The starting design was an 85-residue helical minibinder with no settled position on its target, DnaJ homolog subfamily B member 9 from Artemia franciscana. All structures and outcomes here were computed, and none was measured in the lab.

Target sequence: MLNEEEPDYYEVLGVEPKADVKLIRAAYYRLAQTFHPDKNSSINSDQFQRISKAYTALSDPSLRAAYDSRRFLRITADSFLDKISLSEFEERELKLFYYSCRCGGLFQLGPIDDSDLQSSVVVNCDSCSIQILVEP

Starting design: SYLERRLEIALAQARELRAYLKRRIAAEGTPDPFLEFLLAIIEHQISVIKEDLENFEEVSDEDIVDNIELFEEFRDYVIDYLENN

Predicted complex (target, then binder):
């Protein structure tokens, strides 16, 4: 669902995405108590860093809001690619085509040569990880 | 009130535990990431308990009790850890 660089922090803490900060805090404190160096000495450092990173991201309202937006976008991208017709793009100078991403970035295609778009092509947003399928 | 007194006691205990952790960290020859991790949690619990005291009339009794009990569980864990390590 999420990549190695940003795992699903709710799964890391064992809470639901709708959990309030009180439940997130309780989960963090109780998970910390499961780390006993005598029992799990070889992997403890990675484990508590993992839960600390999740808590840092989810405990602050601004960081959590940003994380939830990225999580939503990644979950929906994994389901399917949105299909956008080239006719919905705004053509600008030099045969460049632009389409606004919901994240505030842009999808850019072109210059389209004499051969016109003959088949669907995947285009990435310039600002986030969203991909779309551009159809002729 | 009873809950307000419990918060005051919890805060005093949390501050004492923080001081003990800081002394233990200072006594180590090299940085210990796990002790730093425990200290960070205690610092956060101190902040939560202080906020409950400052806003005592506005915070529900249930939330206050939950915060105290979360601290007491963690306190007992840290004391046990420090006594055996």
């Amino acid at each position: 669902m999420l990549n190695e660089e940003e795992p699903d922090y709710y799964e890391v803490l064992g809470v639901e995405p709708k959990a309030d900060v009180k439940l997130i805090r309780a989960a963090y404190y109780r998970l910390a108590q499961t780390f006993h160096p005598d029992k799990n000495s070889s992997i403890n450092s990675d484990q508590f860093q993992r839960i600390s990173k999740a808590y840092t991201a989810l405990s602050d309202p601004s960081l959590r809001a940003a994380y939830d937006s990225r999580r939503f976008l990644r979950i929906t991208a994994d389901s399917f690619l949105d299909k956008i017709s080239l006719s919905e793009f705004e053509e600008r100078e030099l045969k460049l085509f632009y389409y606004s991403c919901r994240c505030g970035g842009l999808f850019q295609l072109g210059p389209i040569d004499d051969s016109d778009l003959q088949s669907s092509v995947v285009v990435n947003c310039d600002s986030c990880s969203i991909q779309i399928l551009v159809e002729p | 009130s009873y809950l307000e007194r419990r918060l005051e006691i919890a805060l005093a205990q949390a501050r004492e535990l923080r001081a003990y952790l800081k002394r233990r960290i200072a006594a180590e020859g090299t940085p210990d990431p796990f002790l730093e991790f425990l200290l960070a949690i205690i610092e956060h619990q101190i902040s939560v308990i202080k906020e409950d005291l400052e806003n005592f009339e506005e915070v529900s009794d249930e939330d206050i009790v939950d915060n105290i009990e979360l601290f007491e569980e963690f306190r007992d864990y840290v004391i046990d850890y420090l006594e055996n390590n």

Each design was compared with the baseline, the best sequence up to that point.

The first substitution was Q45->R, in the binder's second helix, which had no reliable contacts to begin with. Carrying it, the binder was predicted to attach less firmly. Its placement stayed uncertain, leaving no structural explanation.

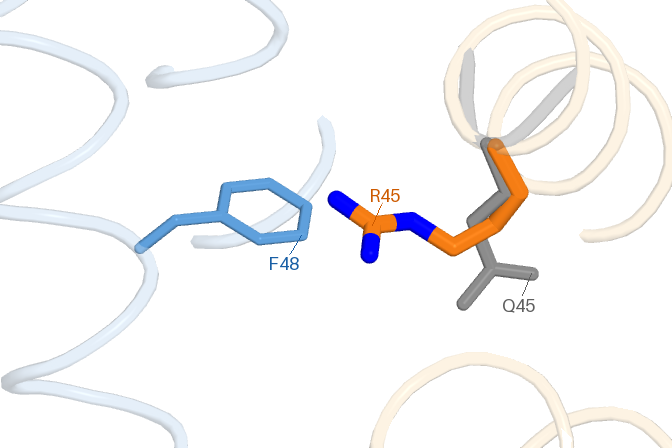
Q45->R near target F48, with the old binder overlaid on the new pose, the old side chain gray, the new one orange and target residues blue. Throughout, dashed lines are the polar contacts of just the one model drawn; a bond that most other predictions lack is treated as absent in the text.

L70->K/N85->S put a charge in the binder's third helix and shortened its last side chain, neither with a known partner. In predicted binding, the baseline had the advantage. The binder again failed to settle, and the two effects could not be separated.

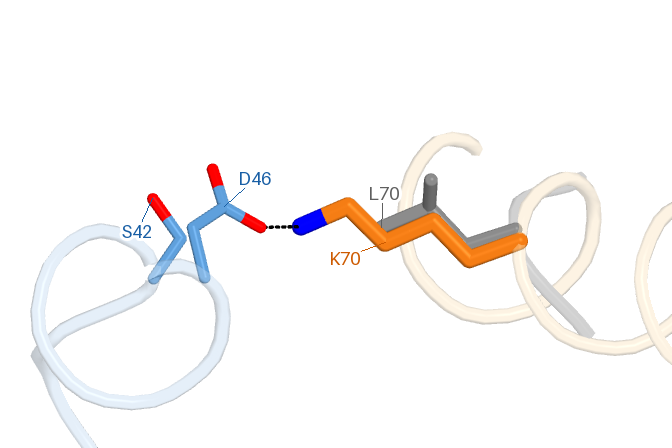
L70->K near target S42 and D46, with the old binder overlaid on the new pose.

E28->L replaced an acidic loop residue on the still unplaced binder with a hydrophobic one. There was reason to expect binding to be neither stronger nor weaker. No dependable pose emerged, and the baseline stood.

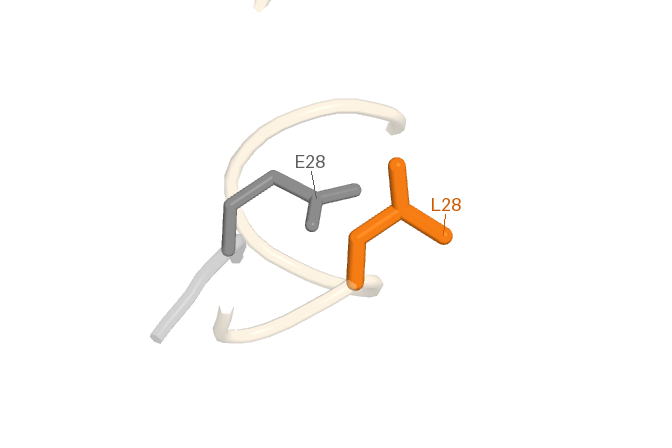
E28->L, with no target residue close enough to draw.

F34->H/F74->Y made two binder rings more polar, one in the second helix and one in the third, both without established contacts. In the model, the pair appeared to leave the binder worse at binding. With the pose unresolved, the cause was unknown.

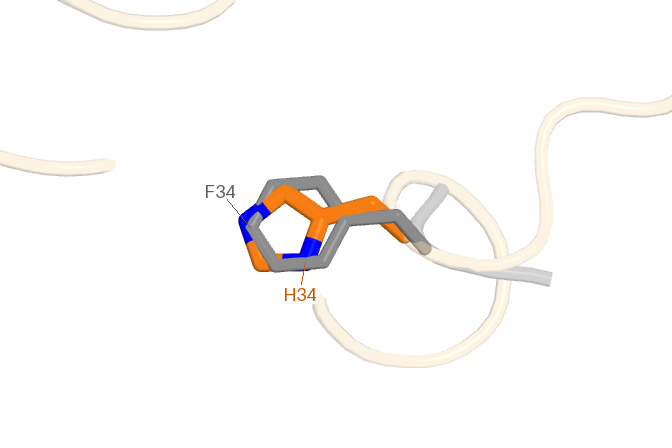
F34->H, with the old binder overlaid on the new pose and no target residue in range.

H44->D introduced a short acidic side chain in the second helix, where the histidine had no defined partner. With it, the binder was predicted to hold on far more firmly, and this became the baseline. A clear pose appeared, in which D44 formed a salt bridge with target R25, hydrogen bonded to target Y29 and Y55, and lay against Y55. A carboxylate suits a positive charge flanked by two hydroxyl donors, and that match probably anchored the helix.

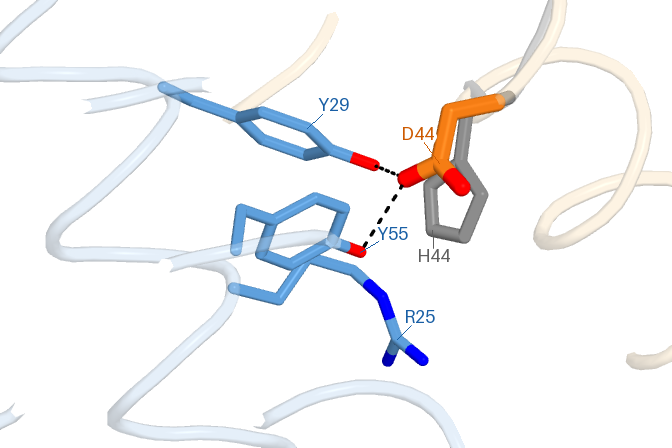
H44->D with target R25, Y29 and Y55.

Q45->M/Y81->M changed two binder residues that rested against target Y29 and P37, respectively. Predicted binding was a tie, so the baseline stayed. Each methionine kept the same partner, suggesting that a flexible, nonpolar side chain could supply this packing too.

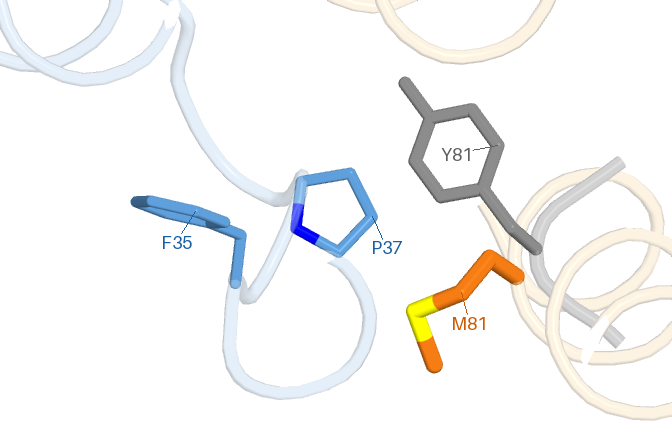
Y81->M with target F35 and P37.

Next came F34->Y/D66->V. Binder F34 lay against target F35, P37 and F48, while D66, in the third helix, made no lasting contact. Binding was expected to be stronger, and both substitutions were carried forward. Y34 hydrogen bonded to the backbone of target A32 and packed against A32, F35, H36, P37 and I43, while V66 made no lasting contact either. The added hydroxyl offered a plausible explanation, but neither substitution was tried alone, and contacts shifted elsewhere too.

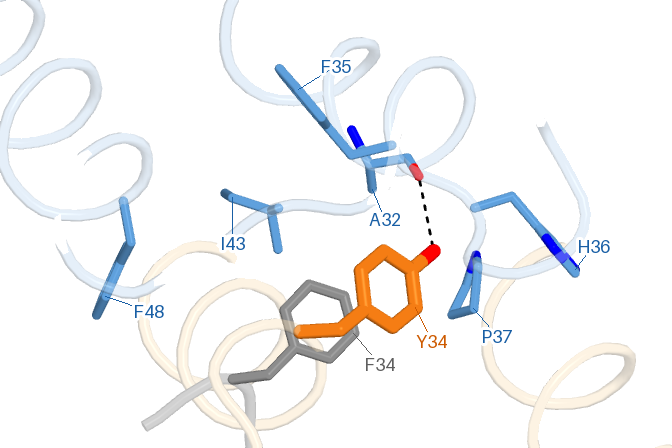
F34->Y with target A32, F35, H36, P37, I43 and F48.

A40->T/E73->Q altered a second-helix alanine that sat against target F48 and a third-helix glutamate that formed a salt bridge with target R30. The modelled binder was worse at binding, and the pair was dropped. T40 only grazed target Y28 and S52, and Q73 had no stable partner. The lost charge, the bulkier branched side chain at 40, or both could have been responsible.

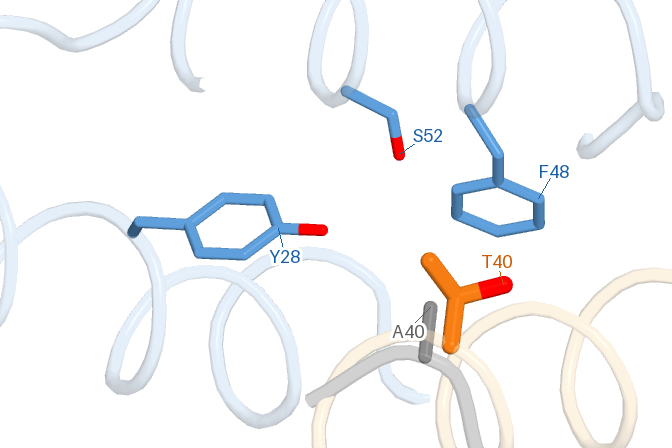
A40->T with target Y28, F48 and S52.

Y77->N/N85->S shortened two residues toward the binder's C-terminus. Y77 hydrogen bonded to the backbone of target A32 and packed against A32, Q33 and H36, whereas N85 just brushed target H36 and D38. This binder was predicted to attach less firmly than the baseline. N77 retained only Q33, and S85 had no regular contact. Losing the tyrosine's reach seemed the likelier cause, though the pairing left that open.

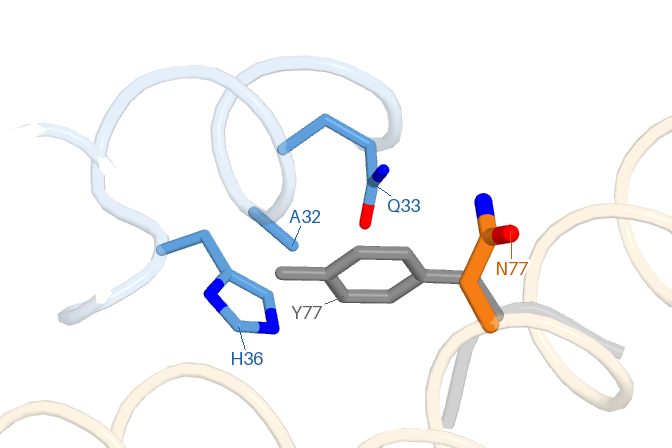
Y77->N with target A32, Q33 and H36.

Q45->W placed a large ring where the binder's glutamine met target Y29. The computed binding comparison favored the baseline by a wide margin. W45 still touched Y29, but binder Y34, E36 and F37 lost contact with target I43, F48 and L31, respectively. Since methionine had been tolerated here as part of a pair, the rigid bulk of tryptophan may have nudged the helix out of place.

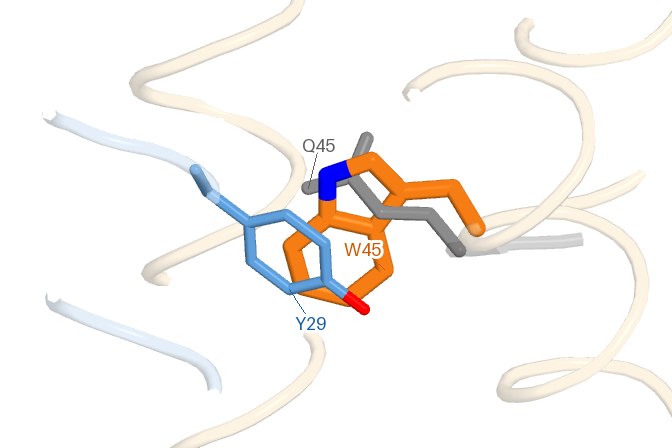
Q45->W with target Y29.

S60->P stiffened a binder loop at a position with no persistent target contact. There was reason to expect about the same binding, and it was not kept. The proline made no contact either, and the loss of packing between binder E36 and target F48 apparently mattered little.

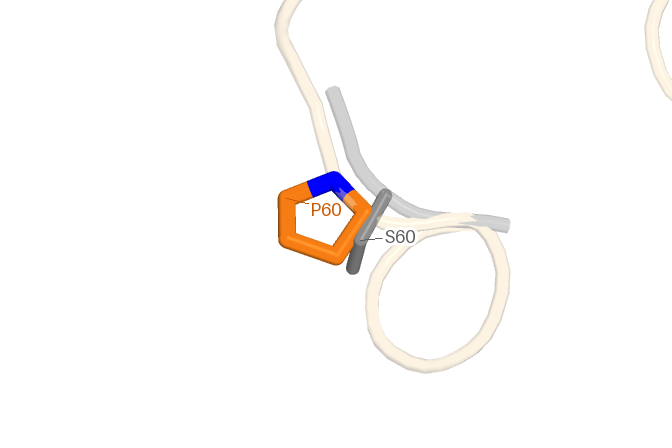
S60->P, with no target residue near enough to show.

Y77->F removed just the hydroxyl from the binder tyrosine that met target A32, Q33 and H36. In the model, this left the binder worse at binding, so the tyrosine stayed. F77 touched only Q33, and the hydrogen bond to the A32 backbone was gone. Asparagine had lost the same contacts, which suggested that the position needed a polar tip held at the end of a ring.

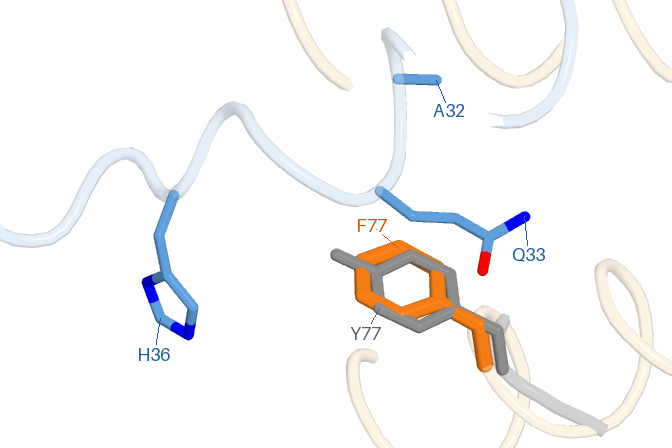
Y77->F with target A32, Q33 and H36.

N67->Q lengthened a third-helix side chain that hydrogen bonded to target R25. Carrying it, the binder was predicted to attach about as firmly, and the baseline was unchanged. Q67 merely skimmed target R25 and Y29, so the original hydrogen bond probably contributed little.

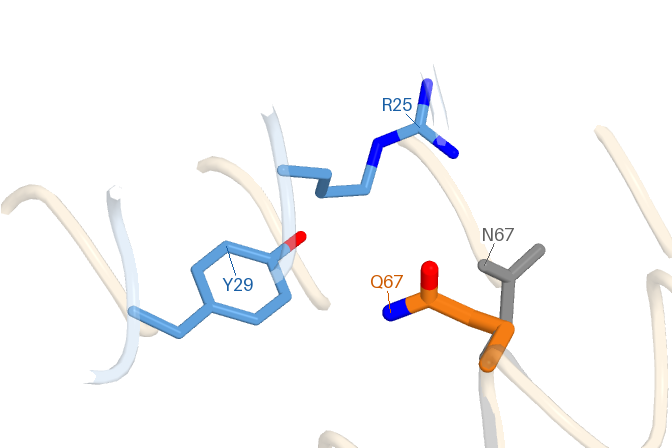
N67->Q with target R25 and Y29.

Y34->H/Y77->L replaced both binder tyrosines that hydrogen bonded to the backbone of target A32 and packed around H36. For predicted binding, the advantage went heavily to the baseline. The binder no longer had a trustworthy pose at all. The tyrosines may have pinned down this end of the interface together, although their separate shares could not be read from this design.

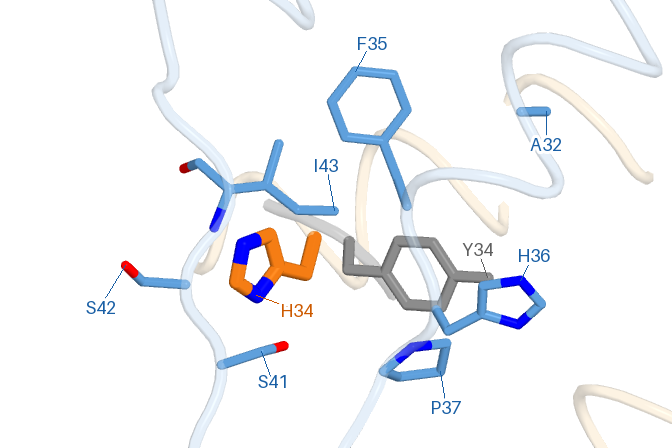
Y34->H with target A32, F35, H36, P37, S41, S42 and I43.

I79->T put a smaller, more polar residue at a third-helix position that had no sustained contact with the target. Binding was expected to be stronger, and this design became the baseline. T79 made no contact either, and the only difference at the interface was that binder E36 left target F48. The contacts did not explain the gain.

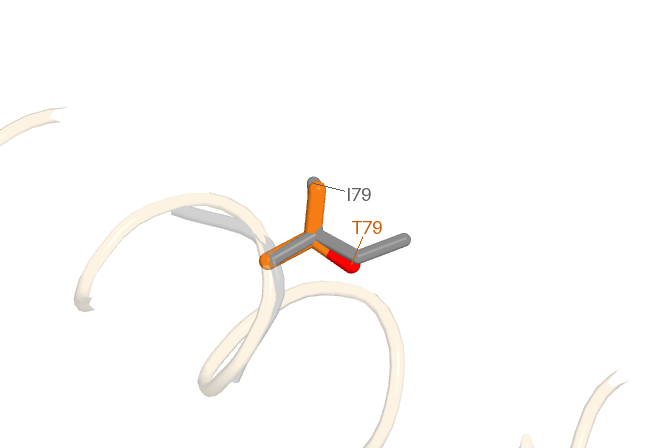
I79->T, with no target residue within drawing range.

S60->P/D76->A combined the loop proline with the removal of a charge from the binder's third helix, where neither original residue had a regular target partner. The pair appeared to leave modelled binding no better or worse, and was not adopted. Neither new residue engaged the target, which probably explained the lack of effect.

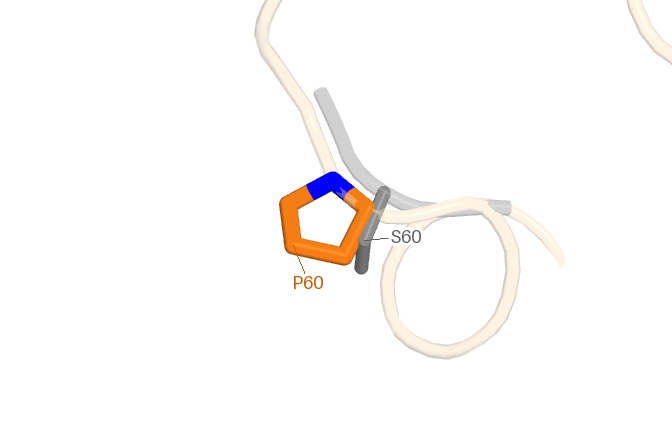
S60->P, again with no target residue nearby.

V65->I added one carbon to a third-helix residue with no stable target contact. The binder was predicted to hold on with roughly equal firmness, so valine remained. Isoleucine also stayed clear of the target, as might be expected of so conservative a swap.

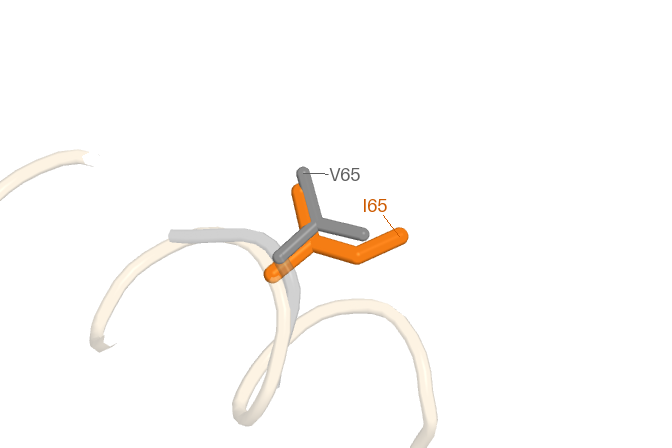
V65->I, with no target residue close enough to appear.

F74->I exchanged a binder ring that lightly touched target Y29 and A32 for a branched side chain. The baseline came out ahead in predicted binding. I74 did pack against Y29, but binder I41 and D44 lost their contacts with that tyrosine, including the aspartate's hydrogen bond. The new contact seemed to come at the expense of more useful ones.

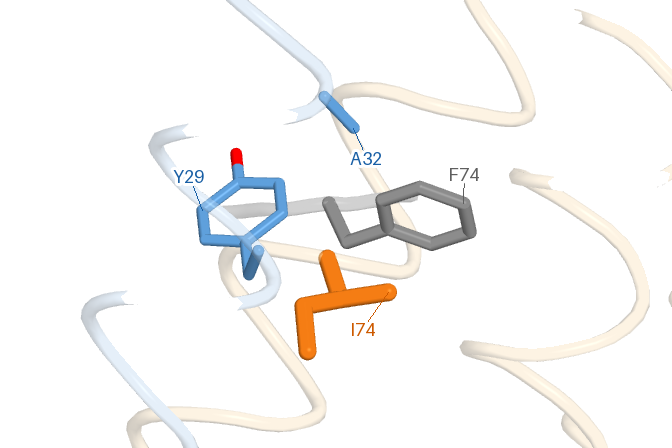
F74->I with target Y29 and A32.

F37->Q put an amide in place of a second-helix ring nestled among target Y28, L31, A32, F48 and I51. There was reason to expect far weaker binding, and it was discarded. Q37 hydrogen bonded to target Y28 and S52, but of the original packing it kept only F48. Binder E73 and Y77 also lost their hydrogen bonds to target Q33 and the A32 backbone. New polar contacts apparently could not make up for emptying a hydrophobic pocket.

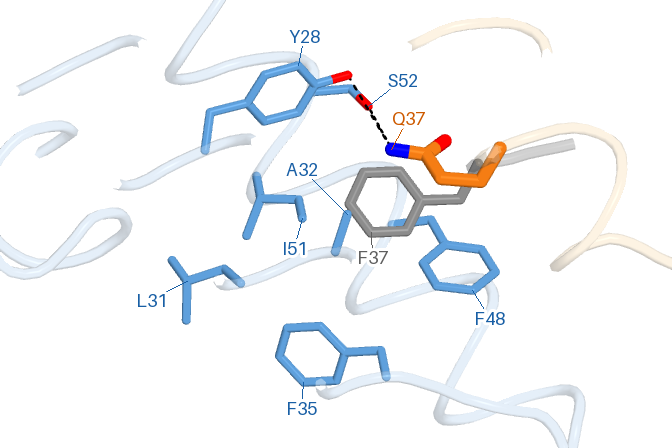
F37->Q with target Y28, L31, A32, F35, F48, I51 and S52.

The best design overall carried F34->Y/H44->D/D66->V/I79->T. It had a confidently modelled interface and was predicted to bind far better than the start.

Final design: SYLERRLEIALAQARELRAYLKRRIAAEGTPDPYLEFLLAIIEDQISVIKEDLENFEEVSDEDIVVNIELFEEFRDYVTDYLENN

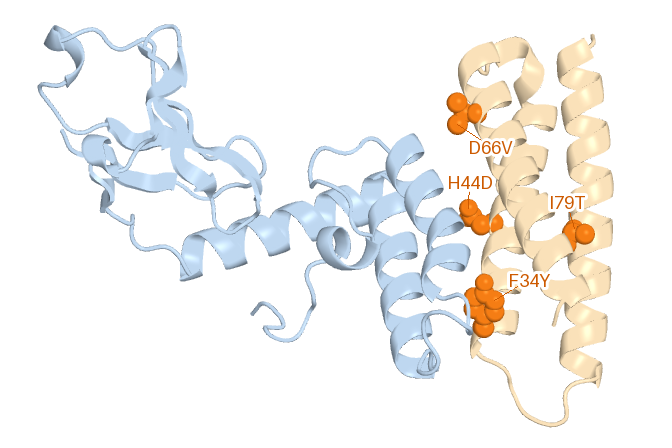
The final complex, with the target pale blue, the binder pale orange and the side chains that differ from the start as orange spheres.

Against this target, the predictions favored a hydrophobic center with well-placed polar groups around it. At the center, binder F37 filled the pocket formed by target Y28, L31, A32, F48 and I51, with small A40 against F48 and I41 against Y28 and Y29. On one side, binder position 44 favored aspartate, which hydrogen bonded to target Y29 and Y55. Its early salt bridge to R25 was not among the final contacts. On the other side, tyrosines at binder positions 34 and 77 reached the target's A32 backbone and packed around H36, with the hydroxyl most clearly supported at 77.

Along the third helix, acidic binder residues D63 and E73 paired with target K22 and R30, and L70 covered target A26 and Y29, though none of these was tested alone. Threonine was favored at binder position 79, for reasons the contacts did not reveal.

The predictions argued against a polar residue at binder position 37, tryptophan or arginine at 45, isoleucine at 74, and losing the tyrosine at 77. Adding a hydrogen bond or a packing contact did not help when it displaced the interactions that appeared to hold the pose together.